The target was a DUF4219 domain-containing protein from Puccinia sorghi.

Target sequence: MSDGKNLPVLTSSNFTSWKIKAQGYCMQHSLYKFLTNSIPLAVAANPNKKEDWDEKRIRVTGILYQFIGETNHQRFITKDNTEDPYKIWTALEFLALTYKSSILTFLDKLDTSLSSLAAAGLVVGNPQNADIKESLLAEAILAKLPGKFSSVTEILYQKRPLTIATIRECLYGKH

Starting binder: SSMAETIQEVFNELAKMHQRIIEGKGSPEEEKMFRKFLGEFLDALEEGDEERLEKLLEELESQ

Predicted structure:
Amino acid sequence: MSDGKNLPVLTSSNFTSWKIKAQGYCMQHSLYKFLTNSIPLAVAANPNKKEDWDEKRIRVTGILYQFIGETNHQRFITKDNTEDPYKIWTALEFLALTYKSSILTFLDKLDTSLSSLAAAGLVVGNPQNADIKESLLAEAILAKLPGKFSSVTEILYQKRPLTIATIRECLYGKH
Amino acid sequence: SSMAETIQEVFNELAKMHQRIIEGKGSPEEEKMFRKFLGEFLDALEEGDEERLEKLLEELESQ
Repeated sequence: MSDGKNLPVLTSSNFTSWKIKAQGYCMQHSLYKFLTNSIPLAVAANPNKKEDWDEKRIRVTGILYQFIGETNHQRFITKDNTEDPYKIWTALEFLALTYKSSILTFLDKLDTSLSSLAAAGLVVGNPQNADIKESLLAEAILAKLPGKFSSVTEILYQKRPLTIATIRECLYGKH
Repeated sequence: SSMAETIQEVFNELAKMHQRIIEGKGSPEEEKMFRKFLGEFLDALEEGDEERLEKLLEELESQ
């Protein structure tokens, strides 16, 4: 019987075992569906159901913060996903397929460089929307996928502009 | 720092190539070059190799 206090914090080398334990912990606490599902439209339209759903999503987010740990917090937690455990979980799953130091370094340098340019008031290229940042991240993920994914990668290159969700659907839907 | 500036310049050039590709304005040759340069950028980032980043920037700017 696993103790939640002993669950591993995410590292570059433990994602498979970490994921199993994180999923098991959420299942034990009846929170698993908030990792794997966005808010259904019917729930979002009902204020009472939405409030209950949002409370549980915040609880799962707090759990994910602990499992992700401080080292990886800024890499996976953004203002866009800070209270959205489905978006956080989806980003983690795709980076696990290519969980290599170059992708993590790319994310860190990308965020730092974009913040520095914004603070200096300099705009070069097309920095104005989050879609280009996510699309470039998605391209970087494809560039680092192992060669056994090459047929899926070629399909994905035909579906530009890419999102992490599109990559997830294509990779996991082929099972 | 000088390395941080080089990284930003490489990123901006890759973003320009990428924007052209997603708008449908890129040739097949441009797409192959984008994929090659992005891979080289990721490798140079992992190694922390500023000289490699500078050479990559020169190649990108000559396009």

Every structure and outcome here comes from computation, and none was measured.

Trial 1 made three edits to the binder: I7→L, R35→H and L42→W. On the first helix, I7 lay against the target's K109. On the second, R35 formed a salt bridge with target E154 and touched Y157, while L42 rested on F106, A140 and K144. The modelled interface deteriorated, so the starting design remained the reference, the best so far. The binder shifted, L7 only grazed target S113, and H35 traded the salt bridge for a hydrogen bond to E139. W42 reached Y99, and its bulk may have contributed to the shift.

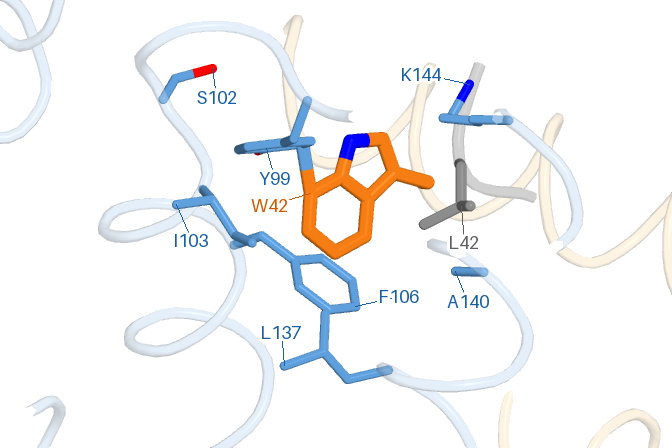
L42→W near target Y99, F106, A140 and K144, with the old side chain gray, the new one orange and target residues blue. Throughout, dashed lines are the polar contacts of just the one model drawn; only those that persist from model to model count as bonds in the text.

Trial 2 combined R35→F with L38→N on the second helix, where R35 paired with target E154 and L38 leaned on E139. Predicted affinity was far lower, and the binder could not be placed reliably. Losing a charge and making a greasy position polar could both have hurt, but there were no trustworthy contacts to check.

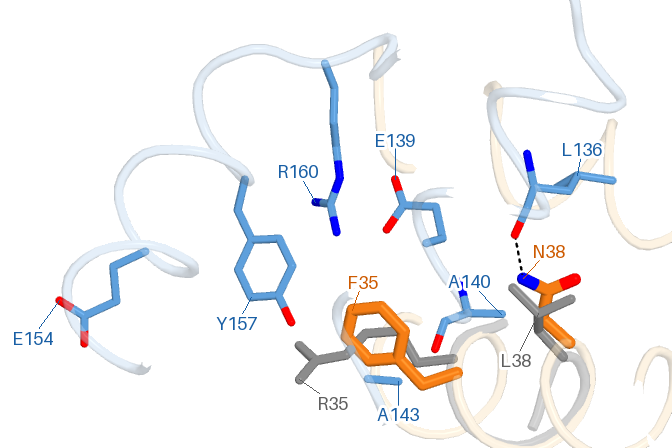
R35→F and L38→N beside target E139, E154 and Y157.

In trial 3, the first helix received Q8→P and H18→L. Q8 had touched target S113, while H18 sat among I132, S135, L136 and E139, hydrogen bonding to S135. The modelled interface improved, and this design became the reference. In a shifted pose, P8 reached L117 as well as S113, and L18 kept the histidine's neighbors without the hydrogen bond. Leucine plausibly suited the nonpolar I132 and L136 better, though the proline may share the credit.

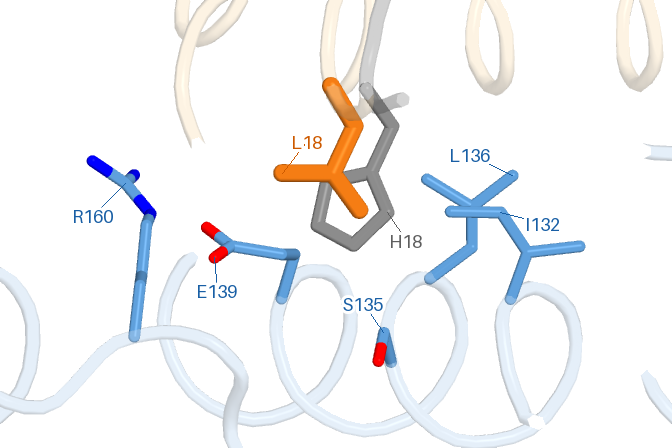
H18→L among target I132, S135, L136 and E139.

Trial 4 tested F11→I and I22→N, also on the first helix. F11 spread across target L110, L114, V124, K133 and L136, and I22 touched P161. The result was a better predicted binder, and both edits were carried forward. The smaller I11 settled against K109, L110 and S113, while N22 kept P161 and hydrogen bonded to S135. Elsewhere, the binder's N12 met target L117 and its E31 regained contact with R160. A closer helix fit or the new bond to the serine could explain the gain.

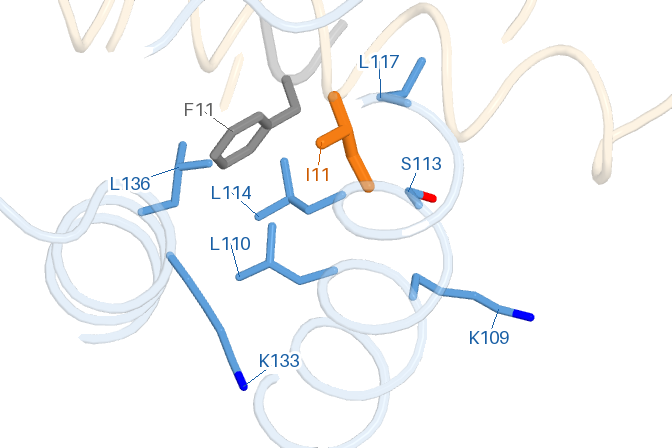
F11→I beside target K109, L110, S113 and L136.

Trial 5 brought P8→L and L14→M to the first helix, where P8 touched target S113 and L14 only brushed L136. Predicted affinity was about the same, and the reference stood. The new residues made much the same contacts as the old, suggesting that position 8 had no special need for proline.

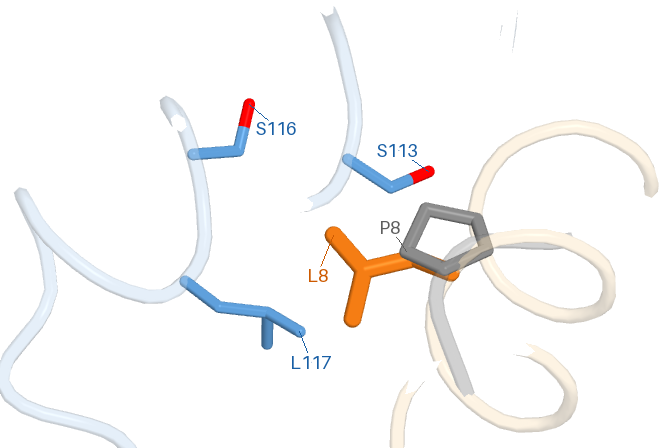
P8→L near target S113, S116 and L117.

Trial 6 paired L18→I with R35→F. L18 occupied the patch formed by target I132, S135, L136 and E139, and R35 contacted E154 and Y157. This design was far inferior by the score, with no dependable binding arrangement. Phenylalanine at 35 had now appeared in two such results, making it a suspect. Isoleucine, which branches closer to the backbone than leucine, may also have fitted poorly.

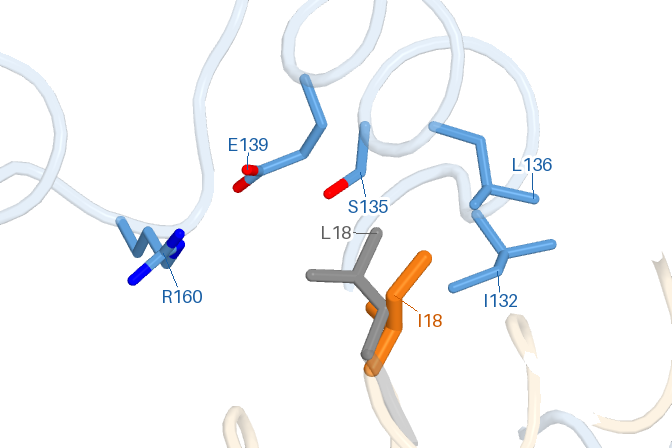
L18→I near target I132, S135, L136 and E139, with the variant laid onto the earlier design's pose.

Trial 7 removed two charges from the second helix through E31→Q and R35→L. E31 had formed a salt bridge with target R160, and R35 another with E154. Predicted affinity decreased. Q31 still hydrogen bonded to R160 and L35 still touched Y157, but both salt bridges were gone. This charged part of the target probably preferred a binder with some charge of its own.

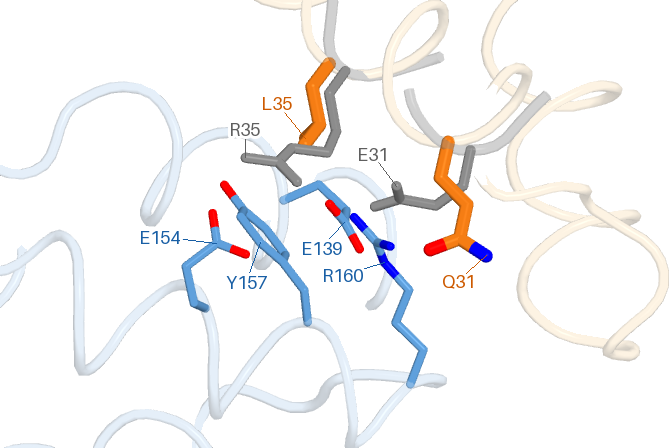
E31→Q and R35→L facing target E154, Y157 and R160.

The edits in trial 8 were N12→V, E23→Q and R35→K. N12 lay against target L117, E23 skimmed N129, and R35 reached E154 and Y157. Predicted affinity increased, and all three edits entered the reference. V12 covered S116 as well as L117, and the binder's I11 and Q19 gained contacts with target L117 and L122, respectively. Q23 had no consistent partner. K35 kept Y157 but lost the salt bridge and sat near the like charge of R160. Better nonpolar packing around L117 seemed the likeliest benefit, although no edit was tested alone.

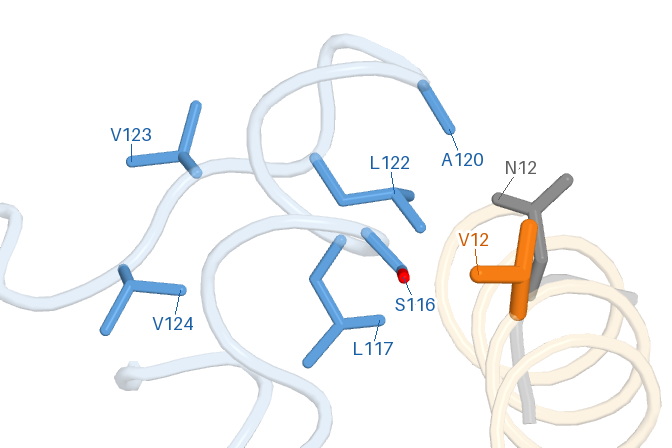
N12→V beside target S116, L117 and L122.

Trial 9 shortened two side chains on the second helix with E31→A and L42→V. E31 was paired with target R160, and L42 contacted F106, A140 and K144. The design scored about level with the reference and was not kept. A31 hardly reached R160, while V42 held F106 and K144 and exchanged A140 for S102. The binder's L38 picked up A140, and its E46 hydrogen bonded to target S101. Either these gains compensated, or the R160 salt bridge contributed little.

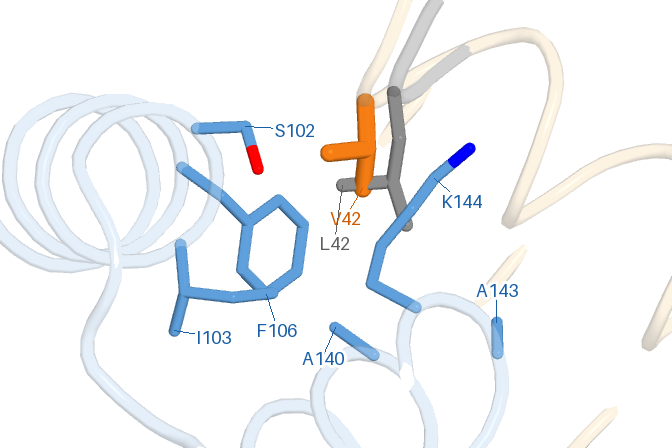
L42→V near target S102, F106, A140 and K144.

Trial 10 introduced V12→I and N22→I. V12 touched target S116 and L117, while N22 hydrogen bonded to S135 and lay against P161. The modelled interface deteriorated sharply. I12 retained only L117, and I22 only P161. The binder also lost the contacts from I11 to L117, Q19 to L122 and L38 to F106. Together with trial 4, this suggested that the hydrogen bond at 22 was valuable, though the larger residue at 12 could also have disturbed the fit.

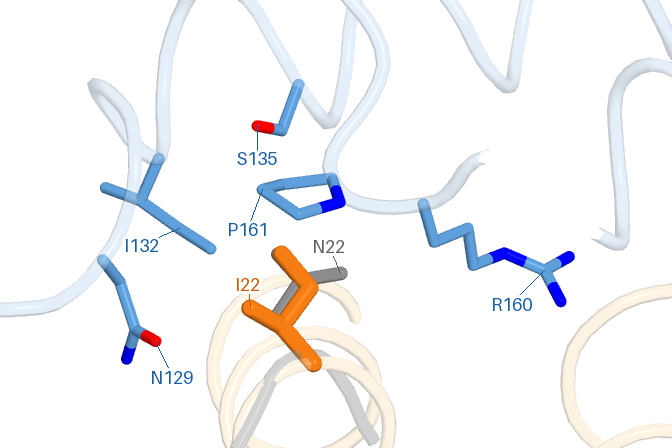
N22→I near target I132, S135 and P161.

Trial 11 applied I7→V and L14→E to the first helix, where I7 rested on target K109 and L14 had only glancing contact with L136. The outcome was a much poorer predicted binder whose position on the target was uncertain. Since methionine had been tolerated at 14, one plausible cause was the new negative charge near hydrophobic L136, though shortening residue 7 may have mattered too.

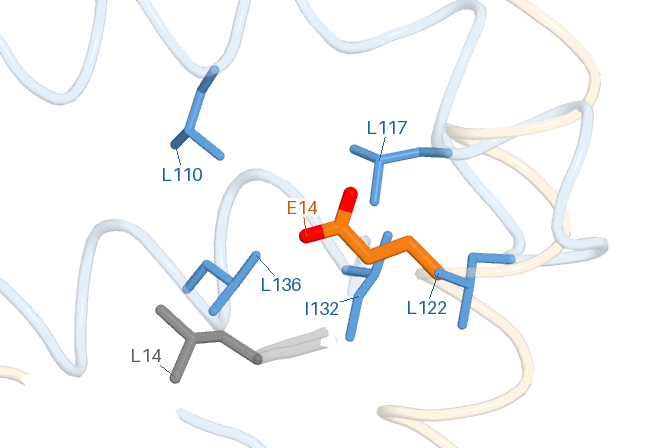
L14→E near target L110, L117 and L136, with the variant laid onto the earlier design's pose.

In trial 12, the edits were I11→G and I21→Q. I11 nestled against target K109, L110, S113 and L117, and I21 lay along R160. Predicted affinity was much lower. The binder adopted a different pose, with G11 faintly contacting L137, I141 and I164, and Q21 just reaching D111. Glycine has no side chain to pack and tends to destabilize helices, so the edit at 11 may have removed an anchor.

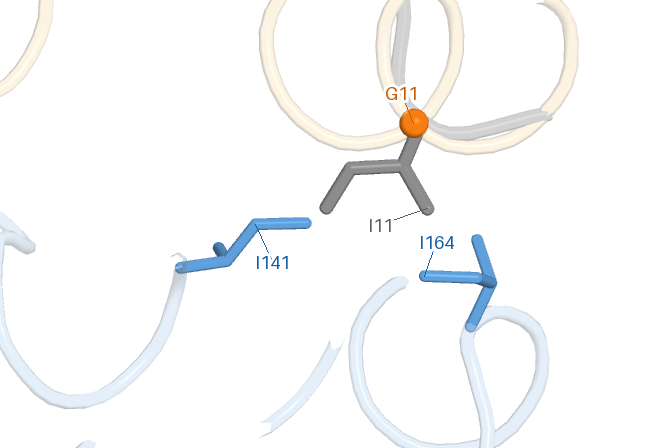
I11→G near target I141 and I164, with the old binder laid onto the new pose.

Trial 13 changed the same isoleucines with I11→Y and I21→Y, the former at the target's K109 to L117 stretch and the latter beside R160. The design was markedly inferior by the score. Y21 still touched R160, but Y11 contacted L110, L114 and L136, much as the earlier phenylalanine had. The binder's V12, Q19 and L38 lost their contacts with S116, L122 and F106, respectively. A large ring at 11 may have kept the helix from seating closely, although Y21 could share the blame.

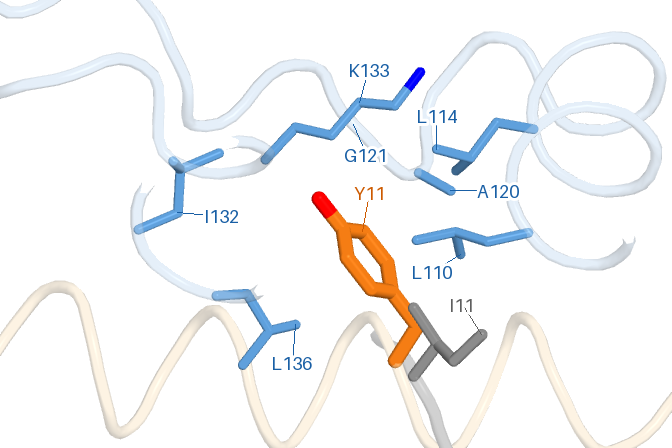
I11→Y among target L110, L114 and L136.

Trial 14 tried L38→V and E46→Q on the second helix. L38 touched target F106 and E139, whereas E46 was by then only loosely associated with S102 and K144. Predicted affinity hardly moved, and the reference was unchanged. V38 made only light contacts with E139, A140 and A143, and Q46 stayed peripheral. The binder's F34 lost target L136, but its K35 gained a salt bridge with E154, which may have offset the thinner packing.

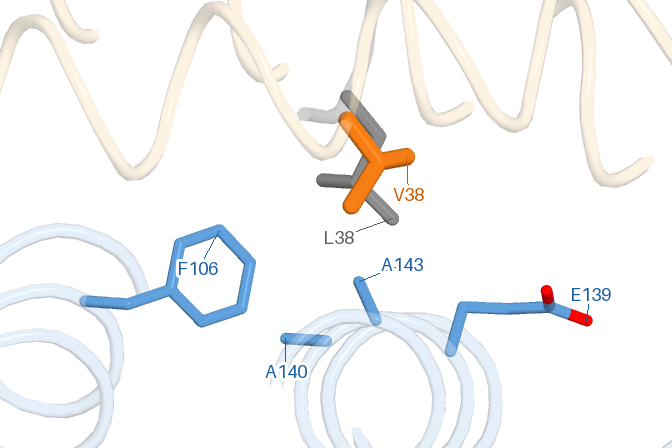
L38→V near target F106, E139, A140 and A143.

Trial 15 combined N22→P with L45→I. N22 contacted target S135 and P161, while L45, on the second helix, lay against F106 and K109. Predicted affinity decreased steeply, and the model offered no credible placement. Proline could not supply the hydrogen bond to S135 and might have distorted the first helix, but the effect of I45 could not be separated out.

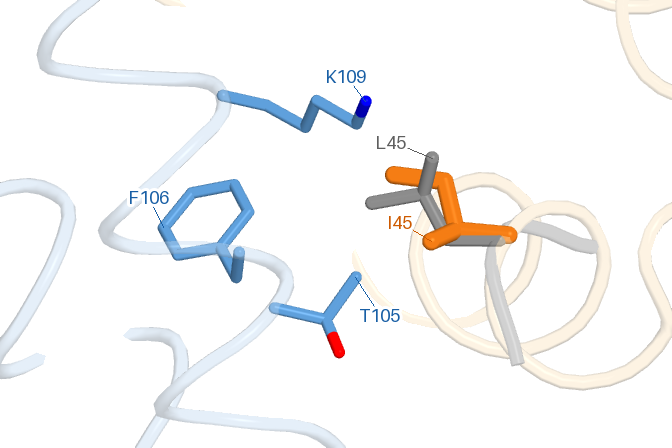
L45→I beside target T105, F106 and K109, with the variant laid onto the earlier design's pose.

Trial 16 made the edits L18→Y and L42→F. L18 sat among target I132, S135, L136 and E139, and L42 against F106, A140 and K144. The design was a far poorer predicted binder and lacked a well-defined pose. Crowding was a reasonable guess at either site, and at 42 it would agree with the earlier result for tryptophan.

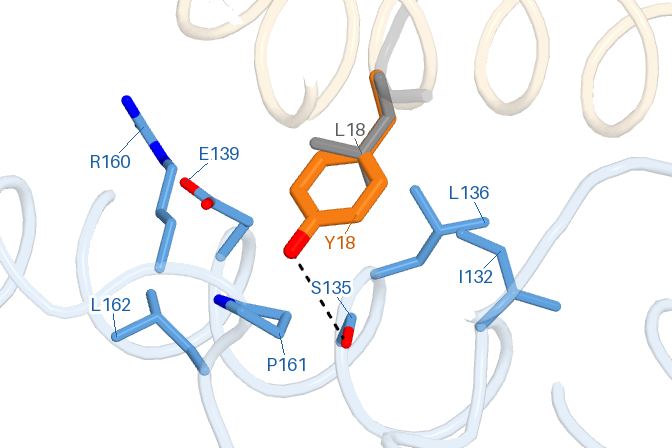
L18→Y near target I132, S135, L136 and E139.

Trial 17 paired V12→K with L18→Y. V12 covered target S116 and L117, while L18 faced the patch around I132 and L136. The modelled interface deteriorated greatly. K12 only grazed L117 and L122. Y18 kept the leucine's neighbors, but the binder's N22 lost its hydrogen bond to S135, and L45 lost K109. The tyrosine may have crowded the shared site at S135, while lysine was probably a poor match for the target's leucines.

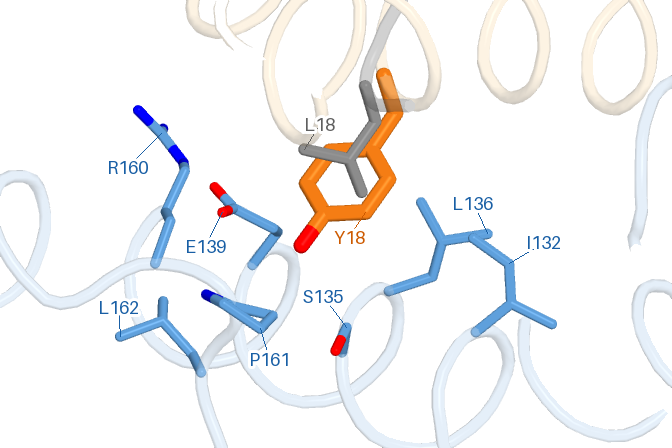
L18→Y beside target I132, S135, L136 and P161.

The best design overall came from trial 8 and carried Q8→P, F11→I, N12→V, H18→L, I22→N, E23→Q and R35→K. It was a far better predicted binder than the start, with a confidently modelled interface.

Final binder: SSMAETIPEVIVELAKMLQRINQGKGSPEEEKMFKKFLGEFLDALEEGDEERLEKLLEELESQ

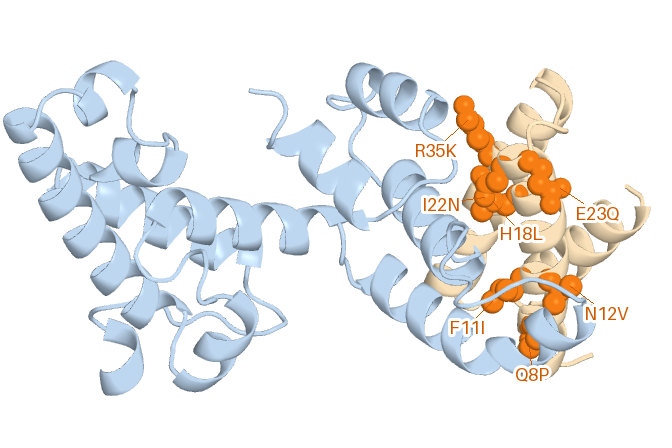
The whole final complex, with the target pale blue, the binder pale orange and the side chains that differ from the start as orange spheres.

For this target, the predictions favor modestly sized hydrophobic side chains along the binder's first helix: isoleucine at 11 against target L110 and L117, valine at 12 against S116 and L117, and leucine at 18 against I132 and L136. They also favor asparagine at 22, which can hydrogen bond to S135. The binder's I7 and I21 flank these contacts, resting on target K109 and R160.

On the second helix, the favored design sets F34 against target L136 and E139, gathers L38, F41, L42 and L45 around target F106, and pairs D43 with K144. Lysine or arginine appears to suit position 35, near target E154 and Y157. Valine was tolerated at 38 and at 42, as was giving up the salt bridge from binder E31.

The predictions argue against large aromatic residues at 11, 18, 35 and 42, glycine at 11, charges at 12 and 14, and losing the hydrogen bond from 22. Because every trial combined edits, each of these preferences remains an inference about a position whose effect was never isolated.